Designing an antibody Fv against 1969_t:CDS:1 from Ambispora

The site on this Ambispora protein, 1969_t:CDS:1, is mostly helical and mixes greasy side chains with lysine and arginines. A binder has to cover the hydrophobic surface without leaving the neighbouring charges stranded. Every structure and binding outcome here is a prediction, with no affinity measurement behind it.

Target sequence: MSHLRPNIQKRPFTENEKRAIISMYLRYGPSWTLIASNLPGRSALMVKNFWYNMDERVRIRVKMSIARLI

Starting Fv: VH: EVKLLESGPGLVQPSQTLSLTCTVSGFSHTHYAISWVRQPPGKGLEWIAAIFWDGEKYYNSALKSRLSINRDTSKSQVFLKMNSLQTEDTAIYFCTRLELDDGKQYWGPGTMVTVSS VL: DIQMTQSPPSLSASLGDKVTITCQASQDISDHLAWYQQKPGKAPRQLIRYTSTLDLGTPSRFSGSGSGRDFSFSISNVASEDIASYYCLQTYELLTFGAGTKLEIK

Predicted starting complex, target first:
Amino acid sequence: MSHLRPNIQKRPFTENEKRAIISMYLRYGPSWTLIASNLPGRSALMVKNFWYNMDERVRIRVKMSIARLI
Amino acid sequence: EVKLLESGPGLVQPSQTLSLTCTVSGFSHTHYAISWVRQPPGKGLEWIAAIFWDGEKYYNSALKSRLSINRDTSKSQVFLKMNSLQTEDTAIYFCTRLELDDGKQYWGPGTMVTVSS
Amino acid sequence: DIQMTQSPPSLSASLGDKVTITCQASQDISDHLAWYQQKPGKAPRQLIRYTSTLDLGTPSRFSGSGSGRDFSFSISNVASEDIASYYCLQTYELLTFGAGTKLEIK
Repeated sequence: MSHLRPNIQKRPFTENEKRAIISMYLRYGPSWTLIASNLPGRSALMVKNFWYNMDERVRIRVKMSIARLI
Repeated sequence: EVKLLESGPGLVQPSQTLSLTCTVSGFSHTHYAISWVRQPPGKGLEWIAAIFWDGEKYYNSALKSRLSINRDTSKSQVFLKMNSLQTEDTAIYFCTRLELDDGKQYWGPGTMVTVSS
Repeated sequence: DIQMTQSPPSLSASLGDKVTITCQASQDISDHLAWYQQKPGKAPRQLIRYTSTLDLGTPSRFSGSGSGRDFSFSISNVASEDIASYYCLQTYELLTFGAGTKLEIK
């Protein structure tokens, strides 16, 4: 429910937004609320759904590339 | 201190199901990927399964139909089940914390599983 | 799944020799390749990560190189404590070990 976020964007993610999600996942892991807070108009659920709708091999490669950050 | 310790049945018969437990201490197993690797006597290492921090599970494709990996978040344990055991499944089974960036690897000492009639 | 072809399956060397082991991946894995050492009766130990980065405690006589599909691992000045089996491990998509190379000292 997006009641508290009136400017939720319903369109598909832009390529810049997709790259940002992947970059922030590499840095923060599956912190969906934190990642979404950096994407105007996007909810944590939208970001999580984007991540799990990606090709499984892409998700695997991203997770295998995680350096232990911070 | 980071530790992993495998436990299992030792001797099992063909067609039975193998159940292995990896008990961890010194870290949270839900913050890392935990993996199982096996080694038949006199042979090489074979990765078989992993469970990642987000709960996603991955399997060696040749073994996938017989494998199940799970974890218990309250007991610091990761479990491996393997159905339809055959003599070729005789091996030392290791659990390990998959570590990709800091140069240290954490392995248990391994547990021997013998599949024999 | 990504396959790793490791050569040779065994090596025999004299003390002080330089030896080289190779691994070839079935697809481009960038630099996501590690080298492991396993002494008899022991758990494996990572020596090198990301093709060429020595892990803490790895002697400088060990080295790694390569990229893409073709990778090499070398031991210069082979010592008796280097008697072990050596494995490459691709870490690009999940994990695949090479078949291993057994090093013996004459």

Numbering is sequential along each chain, not a standard antibody scheme. Binder residues are marked heavy or light, and unmarked residues belong to the target. Each trial is compared with the baseline, the best design up to that point, whose place the starting Fv fills at first.

1. Light T91S scores below the baseline. Threonine and serine both only graze M64 from CDR-L3. Elsewhere, light H32 and light Y50 gain hydrogen bonds to R68, but light L95 leaves M64 and light E93 stops resting against R61. The missing methyl may help shape the loop, and the edit is dropped.

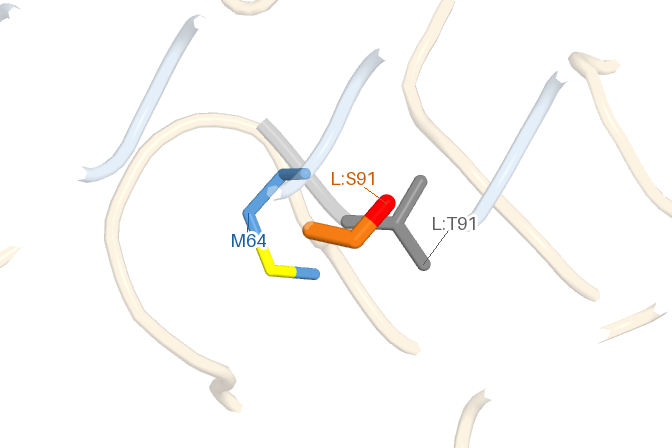
Light T91S beside target M64, with the old side chain gray, the new one orange and target residues blue. Only one of the repeated predictions is pictured each time, with dashes for its possible hydrogen bonds; a bond that most other predictions lack is treated as absent in the text.

2. Heavy Y32P, heavy E56T and heavy Y58A together make a far poorer predicted binder, with no reliable placement on the target. Heavy Y32 has no steady contact to lose. In the baseline, however, heavy E56 forms salt bridges with R59 and K63, while heavy Y58 covers E56, I60 and K63. Removing both charge and ring could explain the result, as could proline straining CDR-H1.

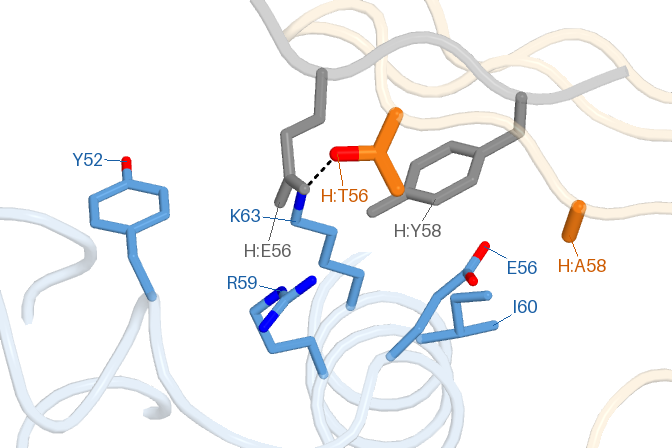
Heavy E56T and heavy Y58A with target Y52, E56, R59, I60 and K63.

3. With heavy D54G, light H32R and light Y92K, the Fv is much less likely to bind, by the model. It finds no convincing pose. The edits remove the salt bridge from heavy D54 to K63 and its hydrogen bond to Y52, and add positive charges near S65 and R61. Both changes plausibly suit a basic surface badly.

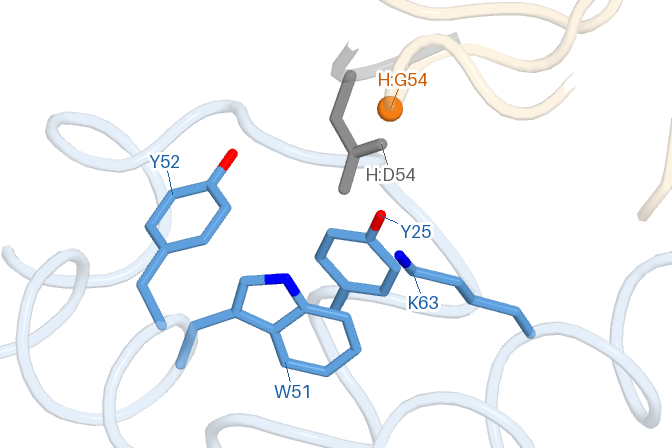
Heavy D54G with target Y25, W51, Y52 and K63.

4. Heavy F52I is predicted to bind more weakly. Isoleucine still meets K63 and M64, but the pose shifts. The light chain gains contacts around R61, while heavy W53 loses I66 and its hydrogen bond to Y25, and heavy D54 loses its bond to Y52. The flat ring seems to seat CDR-H2 better, and it stays.

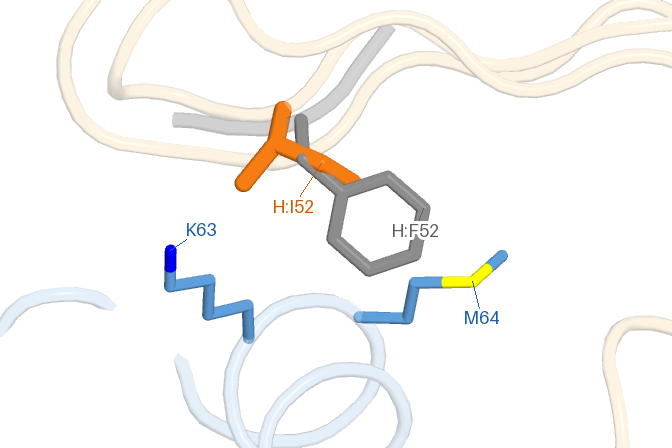
Heavy F52I with target K63 and M64, the old binder laid onto the new pose.

5. The combination of heavy Y32R, heavy Y58D and heavy L98M scores far below the baseline. No trustworthy complex emerges. Aspartate replaces the ring over I60 and brings a like charge toward E56, a plausible liability. The new arginine, or the change to the leucine that touches M64, could also contribute.

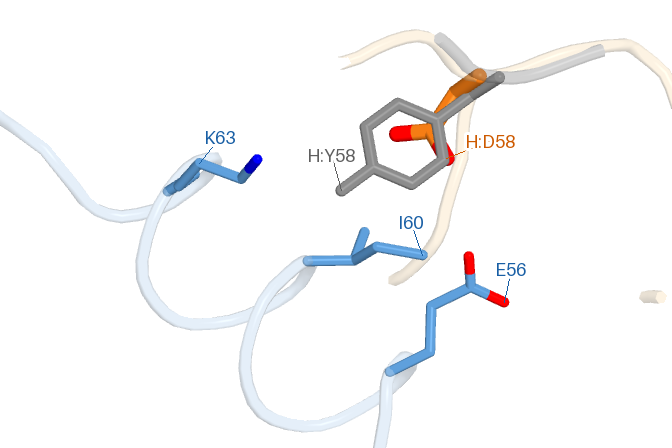
Heavy Y58D with target E56, I60 and K63, the variant laid onto the earlier design's pose.

6. Pairing heavy L98V with light Y92N gives a much poorer predicted binder. The shorter valine no longer reaches M64, while asparagine keeps contact with R61 and adds a hydrogen bond. The pose moves, and heavy W53 loses Y25 and I66. The new bond apparently cannot make up for the lost packing.

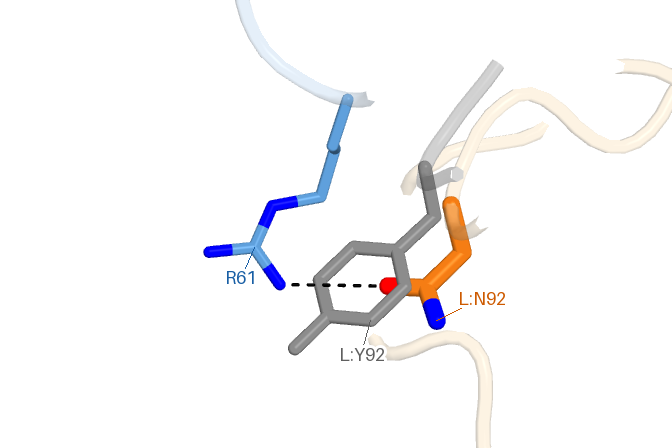
Light Y92N with target R61, the old binder laid onto the new pose.

7. Heavy Y58F, heavy D101Y and light Y92F score above the baseline, and all three carry forward. Heavy F58 gives up a hydrogen bond to K63 but still covers E56, I60 and K63, and light F92 stays against R61. Where aspartate touched A67, heavy Y101 reaches I66 and I70. In the shifted pose, heavy H31 meets I66 and bonds to the L26 backbone, and heavy D54 takes over the bond to Y25 from heavy W53. Wider hydrophobic coverage may help, though no edit can be credited alone.

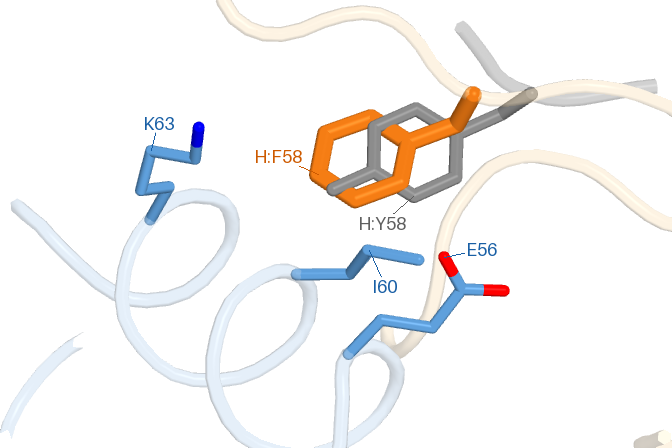
Heavy Y58F with target E56, I60 and K63.

8. Heavy H31Y leaves the Fv far less likely to bind, by the model. The baseline histidine bonds to the L26 backbone and lies against I66, whereas the variant cannot be placed with confidence. A longer, rigid ring may be unable to aim its donor at that backbone.

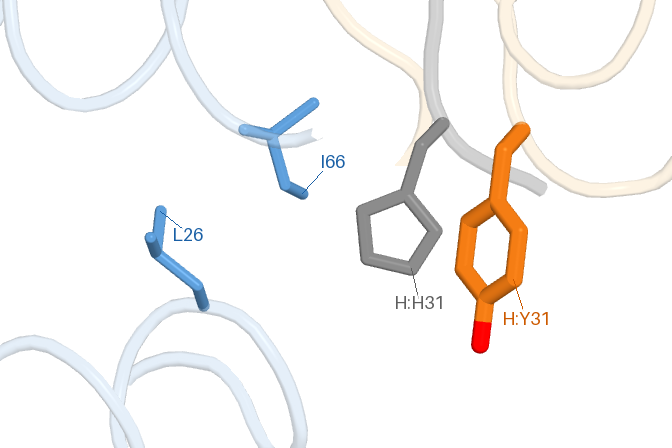
Heavy H31Y with target L26 and I66, the variant laid onto the earlier design's pose.

9. Light T91N is a far poorer predicted binder. Its pose is uncertain, and the threonine's faint contact with M64 does not explain so large an effect. As with serine, the cause may lie in how the residue supports CDR-L3.

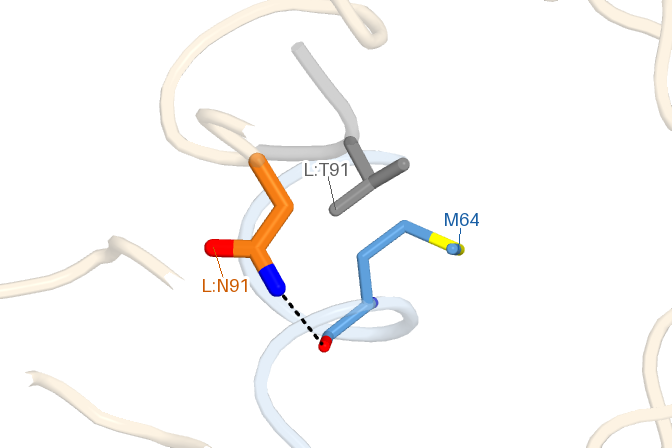
Light T91N beside target M64.

10. For heavy F58W, heavy Y101I and light Y50S, predicted binding is much weaker. Tryptophan keeps E56 and I60 but loses K63, and isoleucine lets go of I66 and I70. Light S50 replaces a glancing contact with a hydrogen bond to R68. The pose shifts, separating heavy H31 from L26 and I66, and heavy D54 from Y25, which may outweigh that gain.

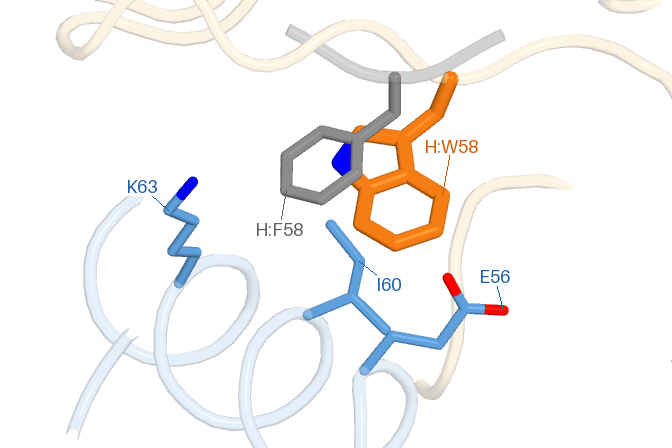
Heavy F58W with target E56, I60 and K63.

11. Heavy H31R is a better predicted binder and becomes the baseline. Arginine keeps the contact with I66 and hydrogen-bonds to the backbone of R27 as well as L26. Its flexible stem and multiple donors probably suit the carbonyls at this helix end, even on a basic target.

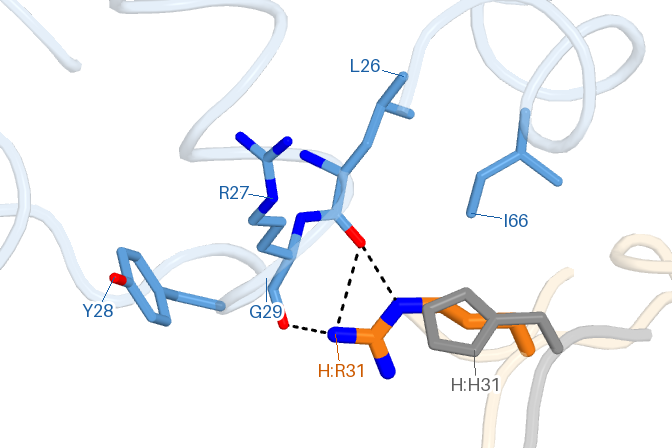
Heavy H31R with target L26, R27, Y28, G29 and I66.

12. Heavy L100Y scores far below the baseline. Leucine sits against M64 and I66, and with tyrosine the model settles on no dependable arrangement. The space is probably too tight for a large ring with a polar tip.

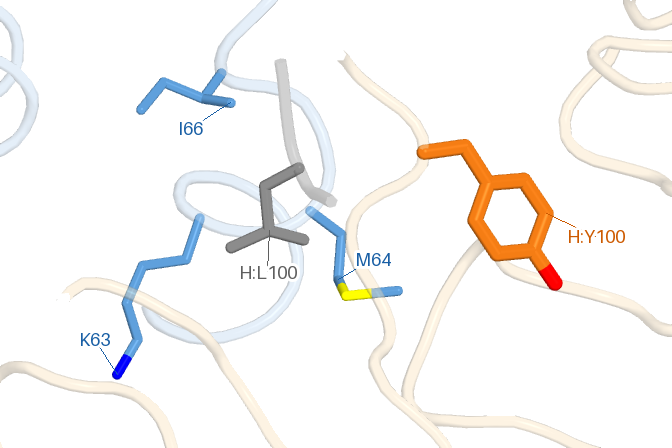
Heavy L100Y with target K63, M64 and I66, the variant laid onto the earlier design's pose.

13. Heavy F58I with heavy Y101S scores about level with the baseline and is not adopted. Isoleucine keeps I60 but loses E56. Serine only brushes I66 and A67, as the tyrosine does in this baseline. Heavy F52 and heavy E56 pick up I60, while light L94 leaves it and light E93 loses its salt bridge to R61. Neither ring appears essential here.

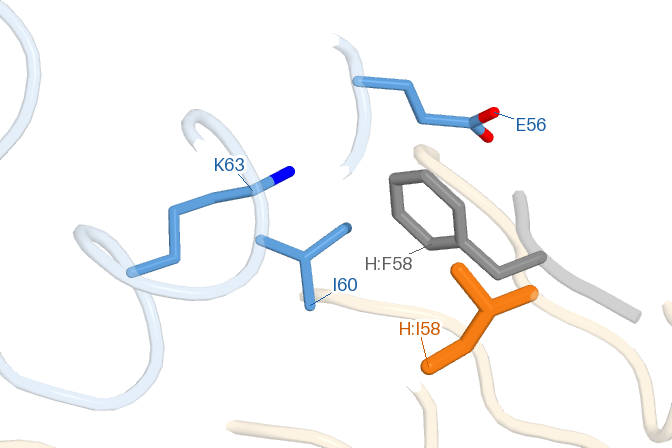
Heavy F58I with target E56, I60 and K63.

14. Heavy R31V, light D31Y and light T91W are together predicted to bind far more weakly. Valine loses the backbone bonds to L26 and R27, and tyrosine forfeits the salt bridge from light D31 to R68. Tryptophan gains R61 and M64, but the pose shifts and heavy D54 loses its bond to Y25. The added bulk seems a poor exchange for those polar anchors.

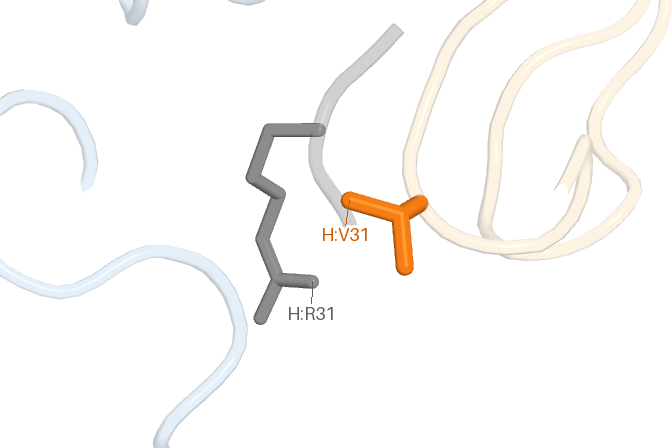
Heavy R31V, the old binder laid onto the new pose, with no target residue close enough to draw.

15. Heavy A33L with light F92Y is more likely to bind, by the model, and both edits are kept. Leucine reaches M64, which alanine did not, while heavy L98 loses that contact. The restored light Y92 lies against R61 as phenylalanine did, and light H32 gains a hydrogen bond to S65. A closer fit around M64 is a reasonable explanation, but neither edit is tested alone.

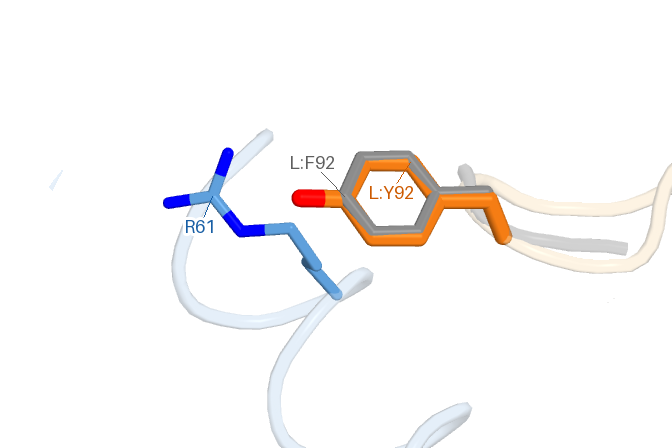
Light F92Y with target R61.

16. Heavy D54N makes a far poorer predicted binder. Aspartate hydrogen-bonds to Y25 and forms a salt bridge with K63; the asparagine variant has no reliable pose. The two side chains are similar in size, so the negative charge is probably what matters, consistent with the glycine variant in trial 3.

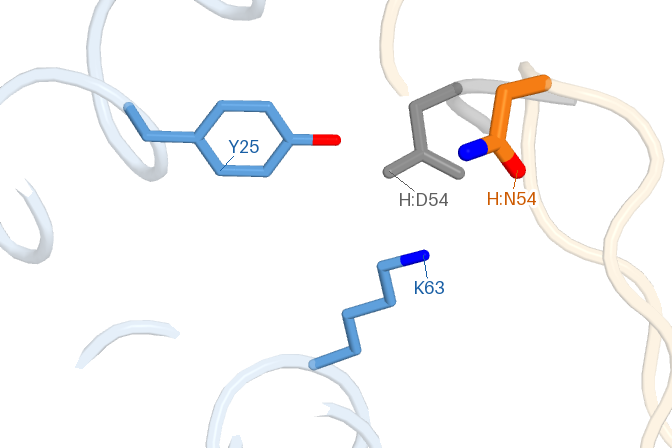
Heavy D54N with target Y25 and K63.

17. Heavy R31N, heavy L100G and heavy G103D score below the baseline and are discarded. Asparagine reaches none of L26, R27 or I66. Glycine loses the leucine's contacts with M64 and I66 and its backbone bond to A67, while heavy position 103 has no steady contact before or after. The stripped contacts probably account for the decline.

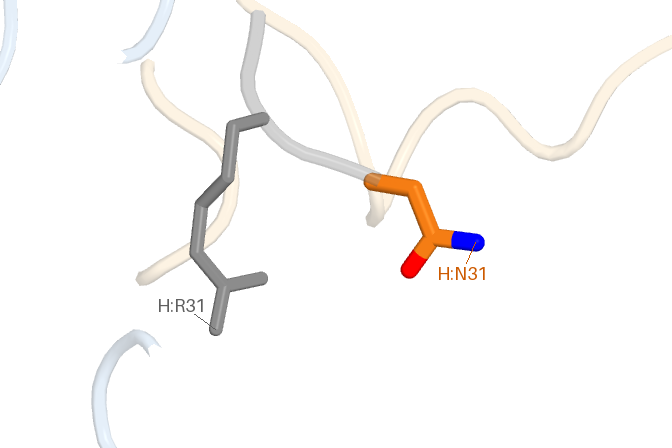
Heavy R31N, the old binder laid onto the new pose, with no target residue close enough to draw.

The best design overall comes from trial 15. It scores far above the starting Fv, and its interface is modelled with confidence. It carries heavy H31R, heavy A33L, heavy Y58F and heavy D101Y, with the light chain back at its starting sequence.

Final Fv: VH: EVKLLESGPGLVQPSQTLSLTCTVSGFSHTRYLISWVRQPPGKGLEWIAAIFWDGEKFYNSALKSRLSINRDTSKSQVFLKMNSLQTEDTAIYFCTRLELYDGKQYWGPGTMVTVSS VL: DIQMTQSPPSLSASLGDKVTITCQASQDISDHLAWYQQKPGKAPRQLIRYTSTLDLGTPSRFSGSGSGRDFSFSISNVASEDIASYYCLQTYELLTFGAGTKLEIK

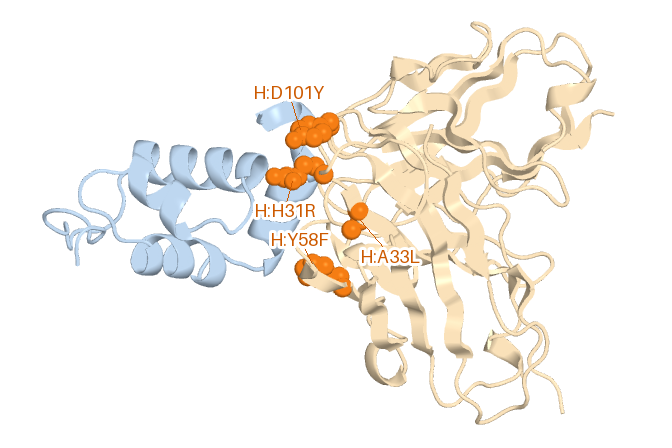
The final complex, with the target pale blue, the binder pale orange and side chains that differ from the start as orange spheres.

The predictions favor well-fitted hydrophobic side chains over I60, M64 and I66. Heavy F52 and heavy L100, joined by heavy L33, surround M64, and heavy W53 lies against K63 and I66. Heavy position 58 accommodates phenylalanine or isoleucine over I60. Heavy Y101 extends to I70 but appears replaceable, and tyrosine or phenylalanine at light position 92 suits R61.

Around that core, the predictions favor acids facing the target's bases: heavy D54 at K63 most clearly, with heavy E56 at R59 and K63, light E93 at R61 and light D31 at R68. Heavy position 31 does best with arginine, a long, flexible donor for the backbone of L26 and R27.

The edits they most clearly disfavor are neutralizing heavy D54, putting tyrosine at heavy position 31 or 100, and replacing heavy F52 with isoleucine. Light T91 is also best left alone, despite how little of the target it touches.